Side-chain changes in a minibinder against a Reyranella protein

The target is a carph-isopro domain-containing protein from Reyranella sp.

Target sequence: MQTFADIIDAWESPAALADDLGEEVGTVRQWRNRNRLPDRVWKKIVEAARARGIEGVSLDVLAGIAERIAHVGRAASEAASAGQAG

Starting binder sequence: SLEEFKEARKELEAFITDYKDDLTEDEVERLESLHDLSGDEKLSPSARAFLLREMLDYIKKIKERVERERQ

All structures and outcomes here are computed predictions, not measurements from an assay.

The first step applies R30H and F50I to the starting binder, the initial reference. Binder Arg30 forms a salt bridge with target Asp39, and Phe50 rests against target Trp42, Ala66 and Glu67. The pair is predicted to loosen binding and, like any variant that brings no gain, is not carried forward. No reliable bound arrangement emerges, possibly because a charge pair or an aromatic surface is lost.

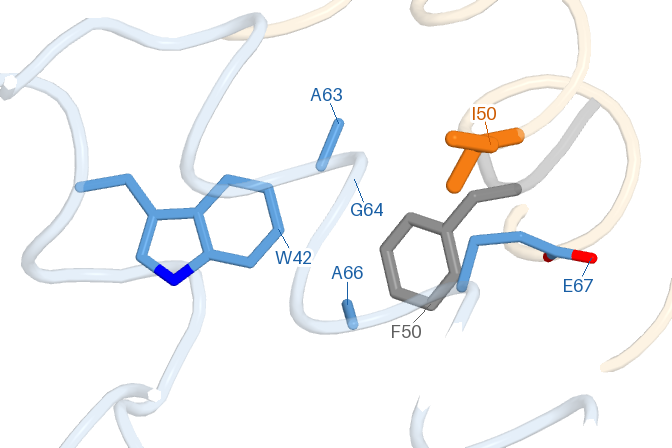
F50I, with the old side chain gray, the new one orange, and target residues including Trp42, Ala66 and Glu67 blue. Dashes in these pictures mark polar contacts in a single prediction; the text follows the consensus of the predictions, so the two can differ.

Next come S33T and R48K. Binder Ser33 hydrogen-bonds to the backbone of target Asp39, while Arg48 has no lasting target contact. The predicted binding outlook is positive, and this variant becomes the reference. Thr33 lies against target Asp39 and Arg40, and Lys48 stays clear. Threonine's extra methyl group may improve packing, though neither change is tested alone.

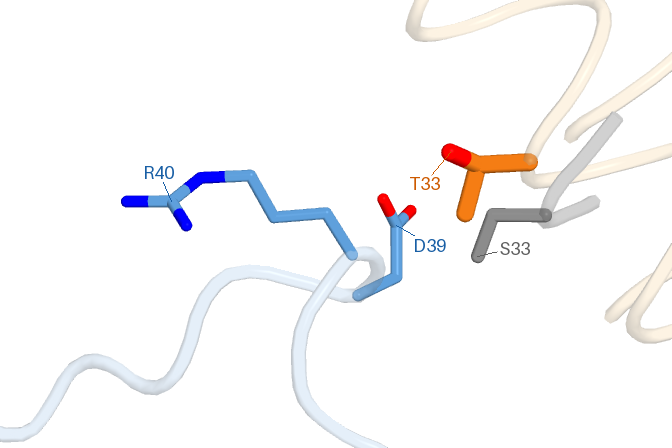
S33T beside target Asp39 and Arg40.

T33E and S44N replace that threonine and the binder's loop residue Ser44, which hydrogen-bonds to target Asp60 through backbone and side chain. Predicted affinity falls far below that of the reference. The binder cannot be placed reliably; a glutamate near target Asp39 may be repelled, and asparagine may suit the loop poorly.

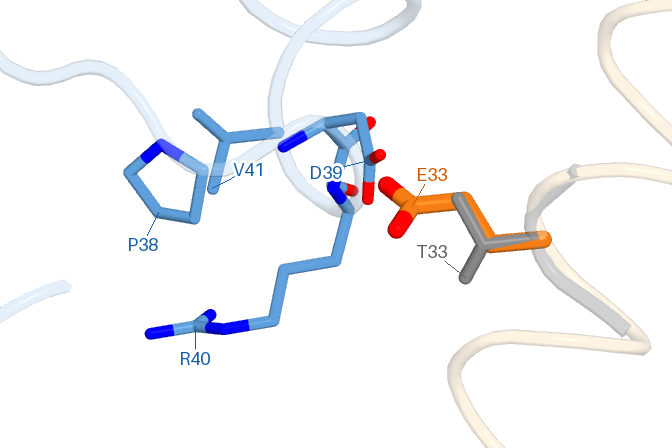
T33E laid onto the reference pose, near target Asp39 and Arg40.

L37W and F50L alter two hydrophobic binder residues. Leu37 touches target Asp39, Trp42 and Leu59, and Phe50 touches target Trp42, Ala63, Ala66 and Glu67. With both applied, binding is expected to weaken greatly. The complex becomes uncertain, perhaps because tryptophan crowds one site or leucine underfills the other.

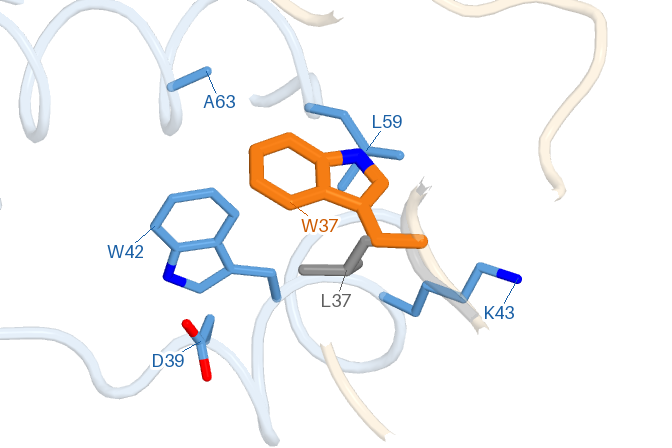
L37W laid onto the reference pose, among target Asp39, Trp42 and Leu59.

D36W and S44Y replace binder Asp36, which lies against target Lys43 in a salt bridge, and Ser44, the partner of target Asp60. After these changes, computed affinity is much lower. No dependable binding mode appears, suggesting that at least one of these small polar sites cannot accept a bulky ring.

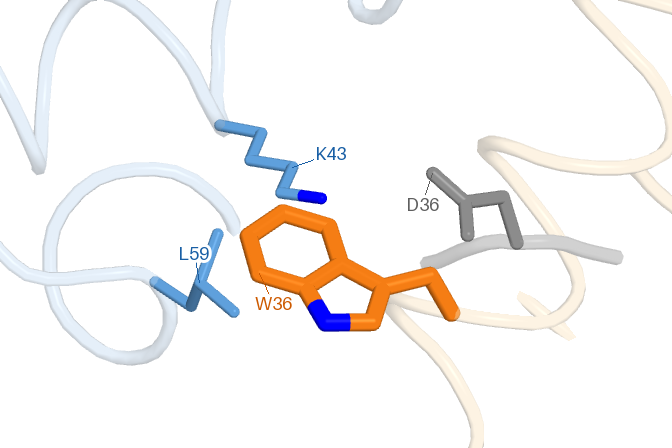
D36W with target Lys43 and Leu59.

D40T changes a binder loop residue that leans on target Leu59. It leaves the modelled binder about as sticky as before and is not kept. Thr40 touches the same leucine, so in this reference the contact seems not to need a charge.

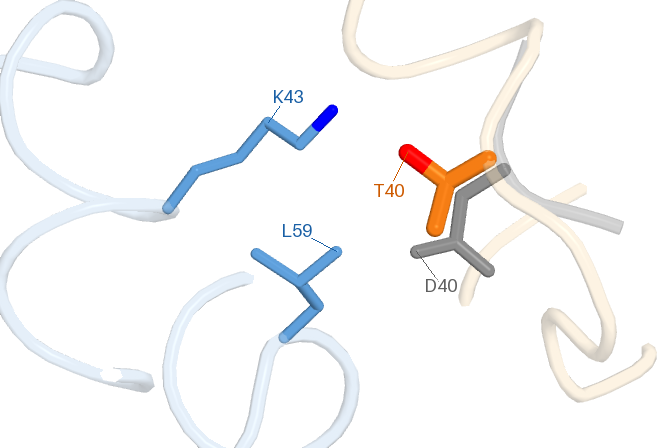
D40T with target Lys43 and Leu59.

L37G and L43W replace two binder leucines that both meet target Leu59. Built into the reference, they are predicted to loosen binding severely. The binder finds no settled position. Glycine removes a packing side chain and can destabilize a helix, while tryptophan may be too large for the loop site.

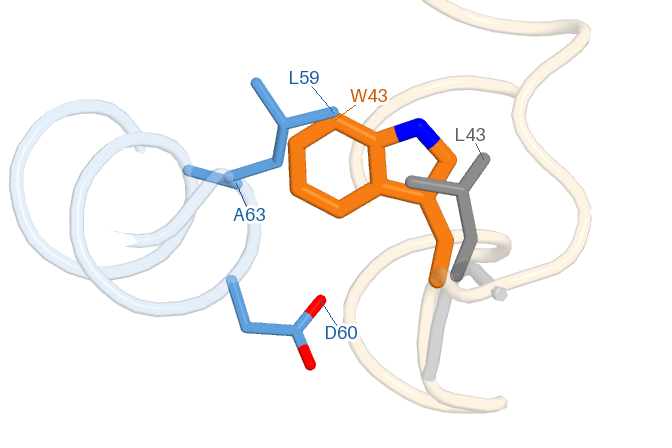
L43W laid onto the reference pose, near target Leu59, Asp60 and Ala63.

L37R alone puts a charged side chain where the binder's leucine meets target Asp39, Trp42 and Leu59. The predicted outlook is strongly negative, with no trustworthy complex. Together with the tryptophan and glycine variants, this suggests that the site needs a medium-sized hydrophobic group, despite the nearby aspartate.

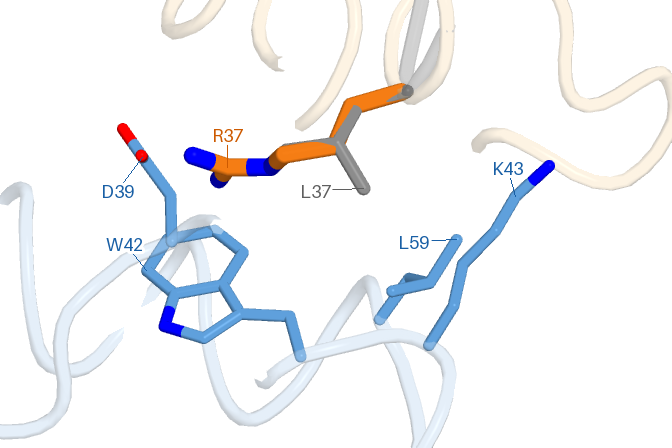
L37R laid onto the reference pose, among target Asp39, Trp42, Lys43 and Leu59.

R53V replaces an arginine in the binder's third helix that pairs with target Glu67 but also approaches the like charge of target Arg74. Modelled affinity decreases relative to the reference. Val53 makes no lasting target contact, so the loss of reach or charge is a plausible cause.

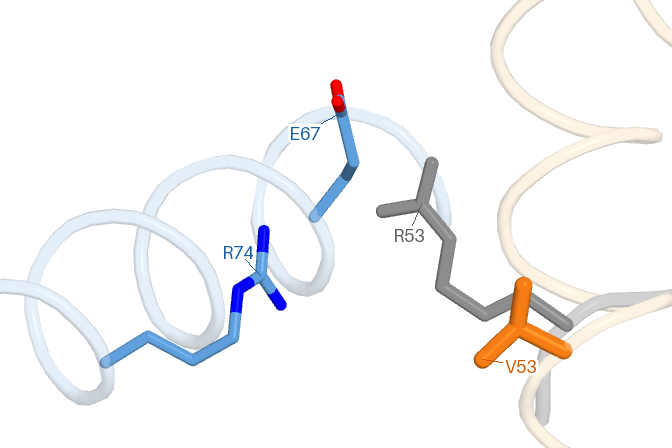
R53V with target Glu67 and Arg74.

E29W and L43H change binder Glu29, which only grazes target Arg40, and binder Leu43, which rests on target Leu59. When they are applied, contact with the target is expected to weaken sharply. The bound arrangement is too uncertain to interpret. A polar histidine may be a poor partner for the target's leucine, but the new tryptophan could also be responsible.

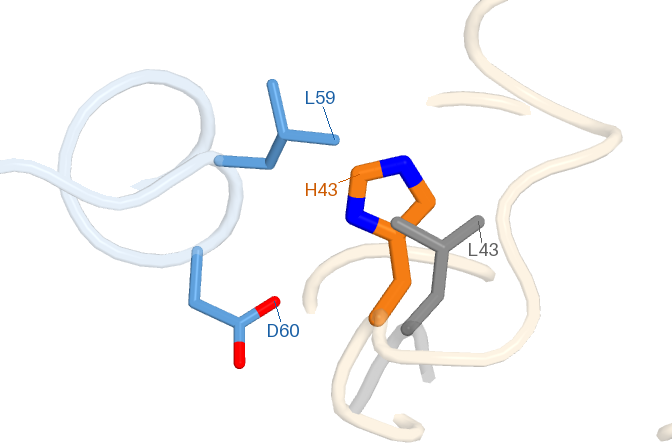
L43H laid onto the reference pose, near target Leu59 and Asp60.

R53K replaces binder Arg53, the partner of target Glu67, with another long cation. After this change, predicted affinity is about the same, and the reference stands. Lys53 remains near target Arg74 but lacks the salt bridge. That bridge therefore seems dispensable, and valine's deficit may lie in length, overall charge or its lower helix propensity.

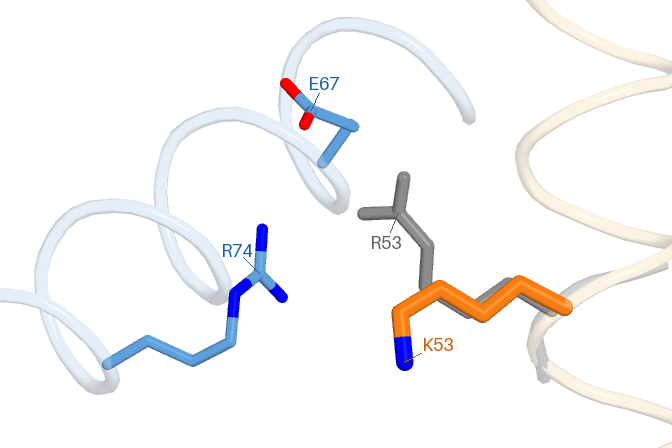
R53K with target Glu67 and Arg74.

L52Q puts a polar side chain in the binder's third helix, replacing a leucine with no lasting target contact. It renders the modelled binder stickier, and the variant becomes the reference. Gln52 also stays off the target, but contacts shift elsewhere. Binder Leu34 now meets target Asp39, and binder Leu51 takes over from Phe50 against target Trp42. The effect is probably indirect, perhaps a small adjustment in how the helices sit together.

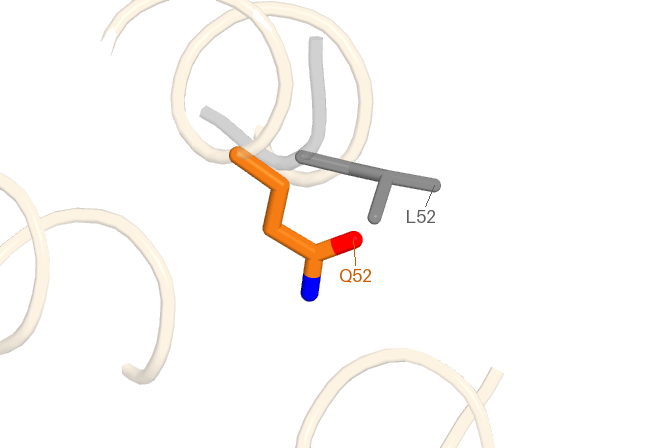
L52Q, with no target residue close enough to be drawn.

T17K and D22E alter the binder's first helix, where neither original residue keeps contact with the target. Engineered into the reference, they are predicted to loosen binding. The new side chains do not engage the target either, yet binder Leu34, Leu43 and Leu51 lose their contacts with target Asp39, Asp60 and Trp42, respectively. Those losses may account for the decline, though how the changes bring them about is unclear.

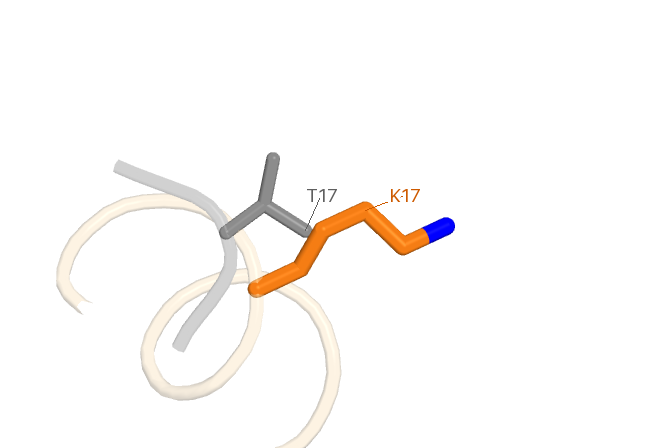
T17K, with the old binder laid onto the new pose and no target residue close enough to be drawn.

R30H and D36W replace the binder residues that form salt bridges with target Asp39 and Lys43. The computed binding outlook is strongly negative, and no credible placement is found. Histidine is mostly uncharged at neutral pH and tryptophan carries no charge, so both bridges are probably lost. Each change has appeared in an earlier unfavorable pair, but neither is isolated.

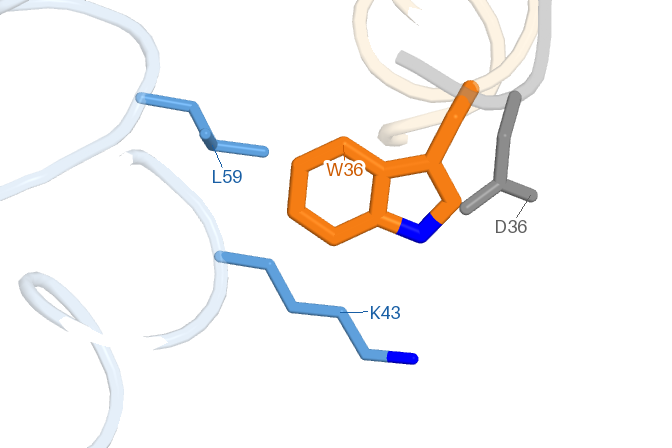
D36W beside target Lys43 and Leu59.

D40T is now made in the reference that carries Gln52, where binder Asp40 still leans on target Leu59. Predicted affinity decreases greatly. Thr40 keeps that contact and binder Asp36 gains packing against target Lys43, but binder Leu34, Leu43 and Leu51 come away from target Asp39, Leu59 and Trp42, respectively. The same change is neutral before L52Q, which suggests that the adjusted interface depends on aspartate to shape the loop. Tolerance in one background need not carry over to another.

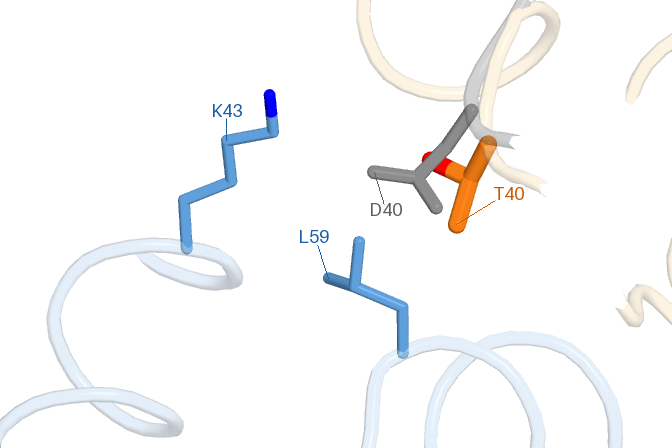
D40T beside target Lys43 and Leu59.

L34E and S44N replace binder Leu34, which lies against target Asp39, and binder Ser44, which hydrogen-bonds to target Asp60. With both applied, binding is expected to weaken greatly. Asn44 retains both hydrogen bonds, whereas Glu34 brings a negative charge against target Asp39, and the salt bridge from binder Arg30 to that aspartate disappears. Repulsion is the likelier explanation, although asparagine, present in two unfavorable pairs, cannot be cleared.

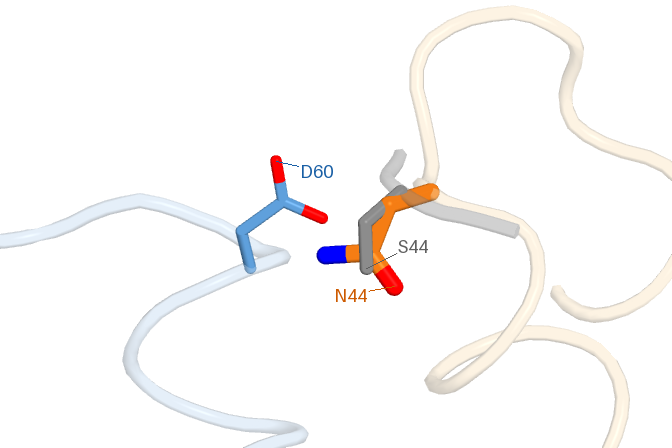
S44N with target Asp60.

F15L and I16K change neighboring hydrophobic residues in the binder's first helix, neither in lasting contact with the target. After these changes, computed affinity is higher, and the variant becomes the reference. Leu15 and Lys16 also stay off the target, so the contacts do not explain the gain. An effect on the binder's own packing or surface charge is possible.

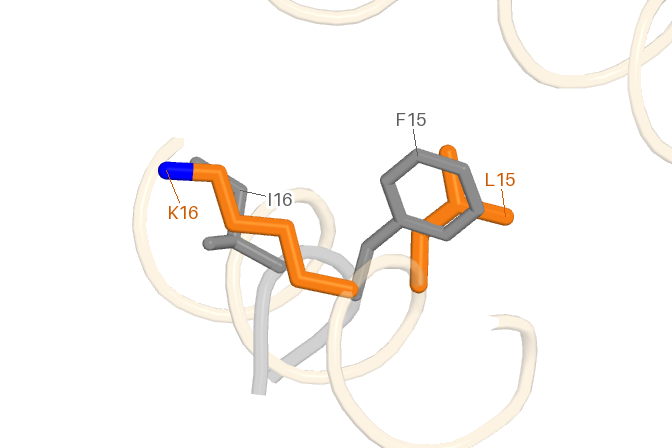
F15L and I16K, with no target residue close enough to be drawn.

L56H replaces a leucine in the binder's third helix that has no regular partner on the target. It leaves the modelled binder about as sticky as the reference and is not kept. His56 finds no partner either, consistent with a position that contributes little to recognition.

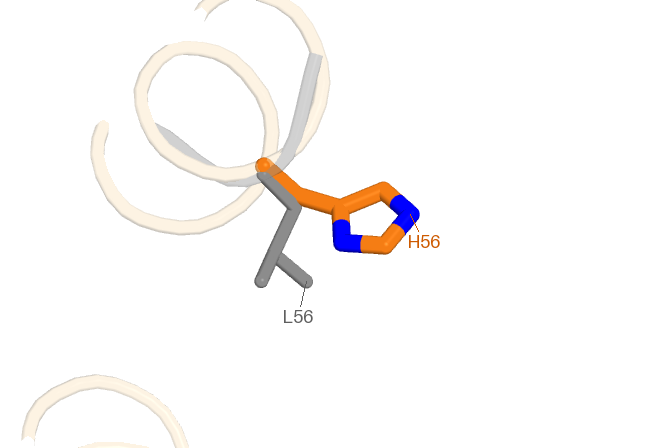
L56H, with no target residue close enough to be drawn.

P45S and D57E change two more residues of that helix, both without sustained target contact. Built into the reference, they are predicted to preserve binding, and the reference stands. Ser45 and Glu57 add no lasting contacts, which probably explains why little changes.

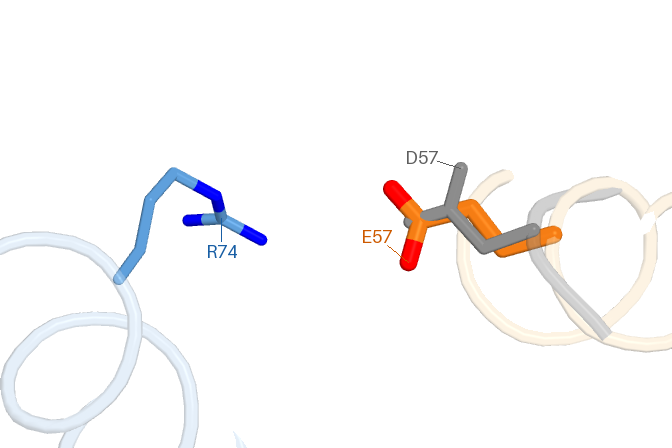
D57E with target Arg74.

The best design overall carries F15L, I16K, S33T, R48K and L52Q. It is predicted to bind far better than the starting binder, and its interface is modelled with confidence.

Final binder sequence: SLEEFKEARKELEALKTDYKDDLTEDEVERLETLHDLSGDEKLSPSAKAFLQREMLDYIKKIKERVERERQ

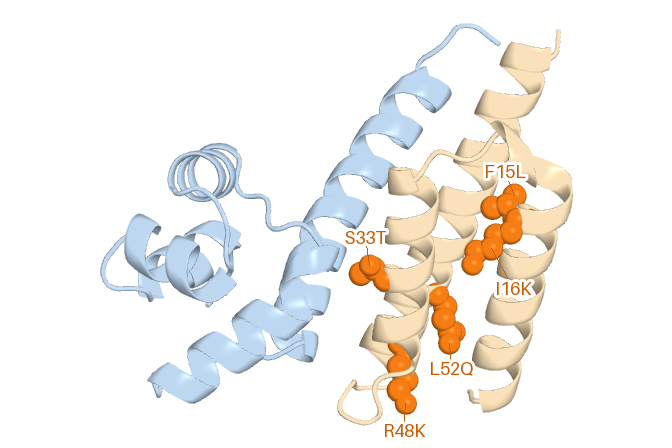
The whole final complex, with the target pale blue, the binder pale orange and the side chains that differ from the start as orange spheres.

The predictions favor a binder that covers target Trp42 and Leu59 with medium-sized hydrophobic side chains. Binder Leu37, which touches both, has the clearest support, since arginine alone at that position is strongly disfavored. Binder Leu43 and Leu51 extend the patch, and Phe50 lies along target Ala66, Glu67 and Ala70. Around it, binder Arg30 pairs with target Asp39, Thr33 and Leu34 rest on that same aspartate, Asp36 pairs with target Lys43, and Ser44 hydrogen-bonds to target Asp60. The case for these residues comes from modelled contacts and paired changes, so their individual importance is uncertain. Binder position 53 appears to prefer a long cation, either arginine or lysine, and position 40 is better as aspartate than threonine once Gln52 is present.

The predictions argue against acidic side chains at binder positions 33 and 34 beside target Asp39, against bulky rings at positions 36, 37, 43 and 44, and against giving up the salt bridges of the second helix. They also favor attention to residues off the interface, since Gln52 and the Leu15 and Lys16 pair improve modelled binding without any lasting target contact of their own.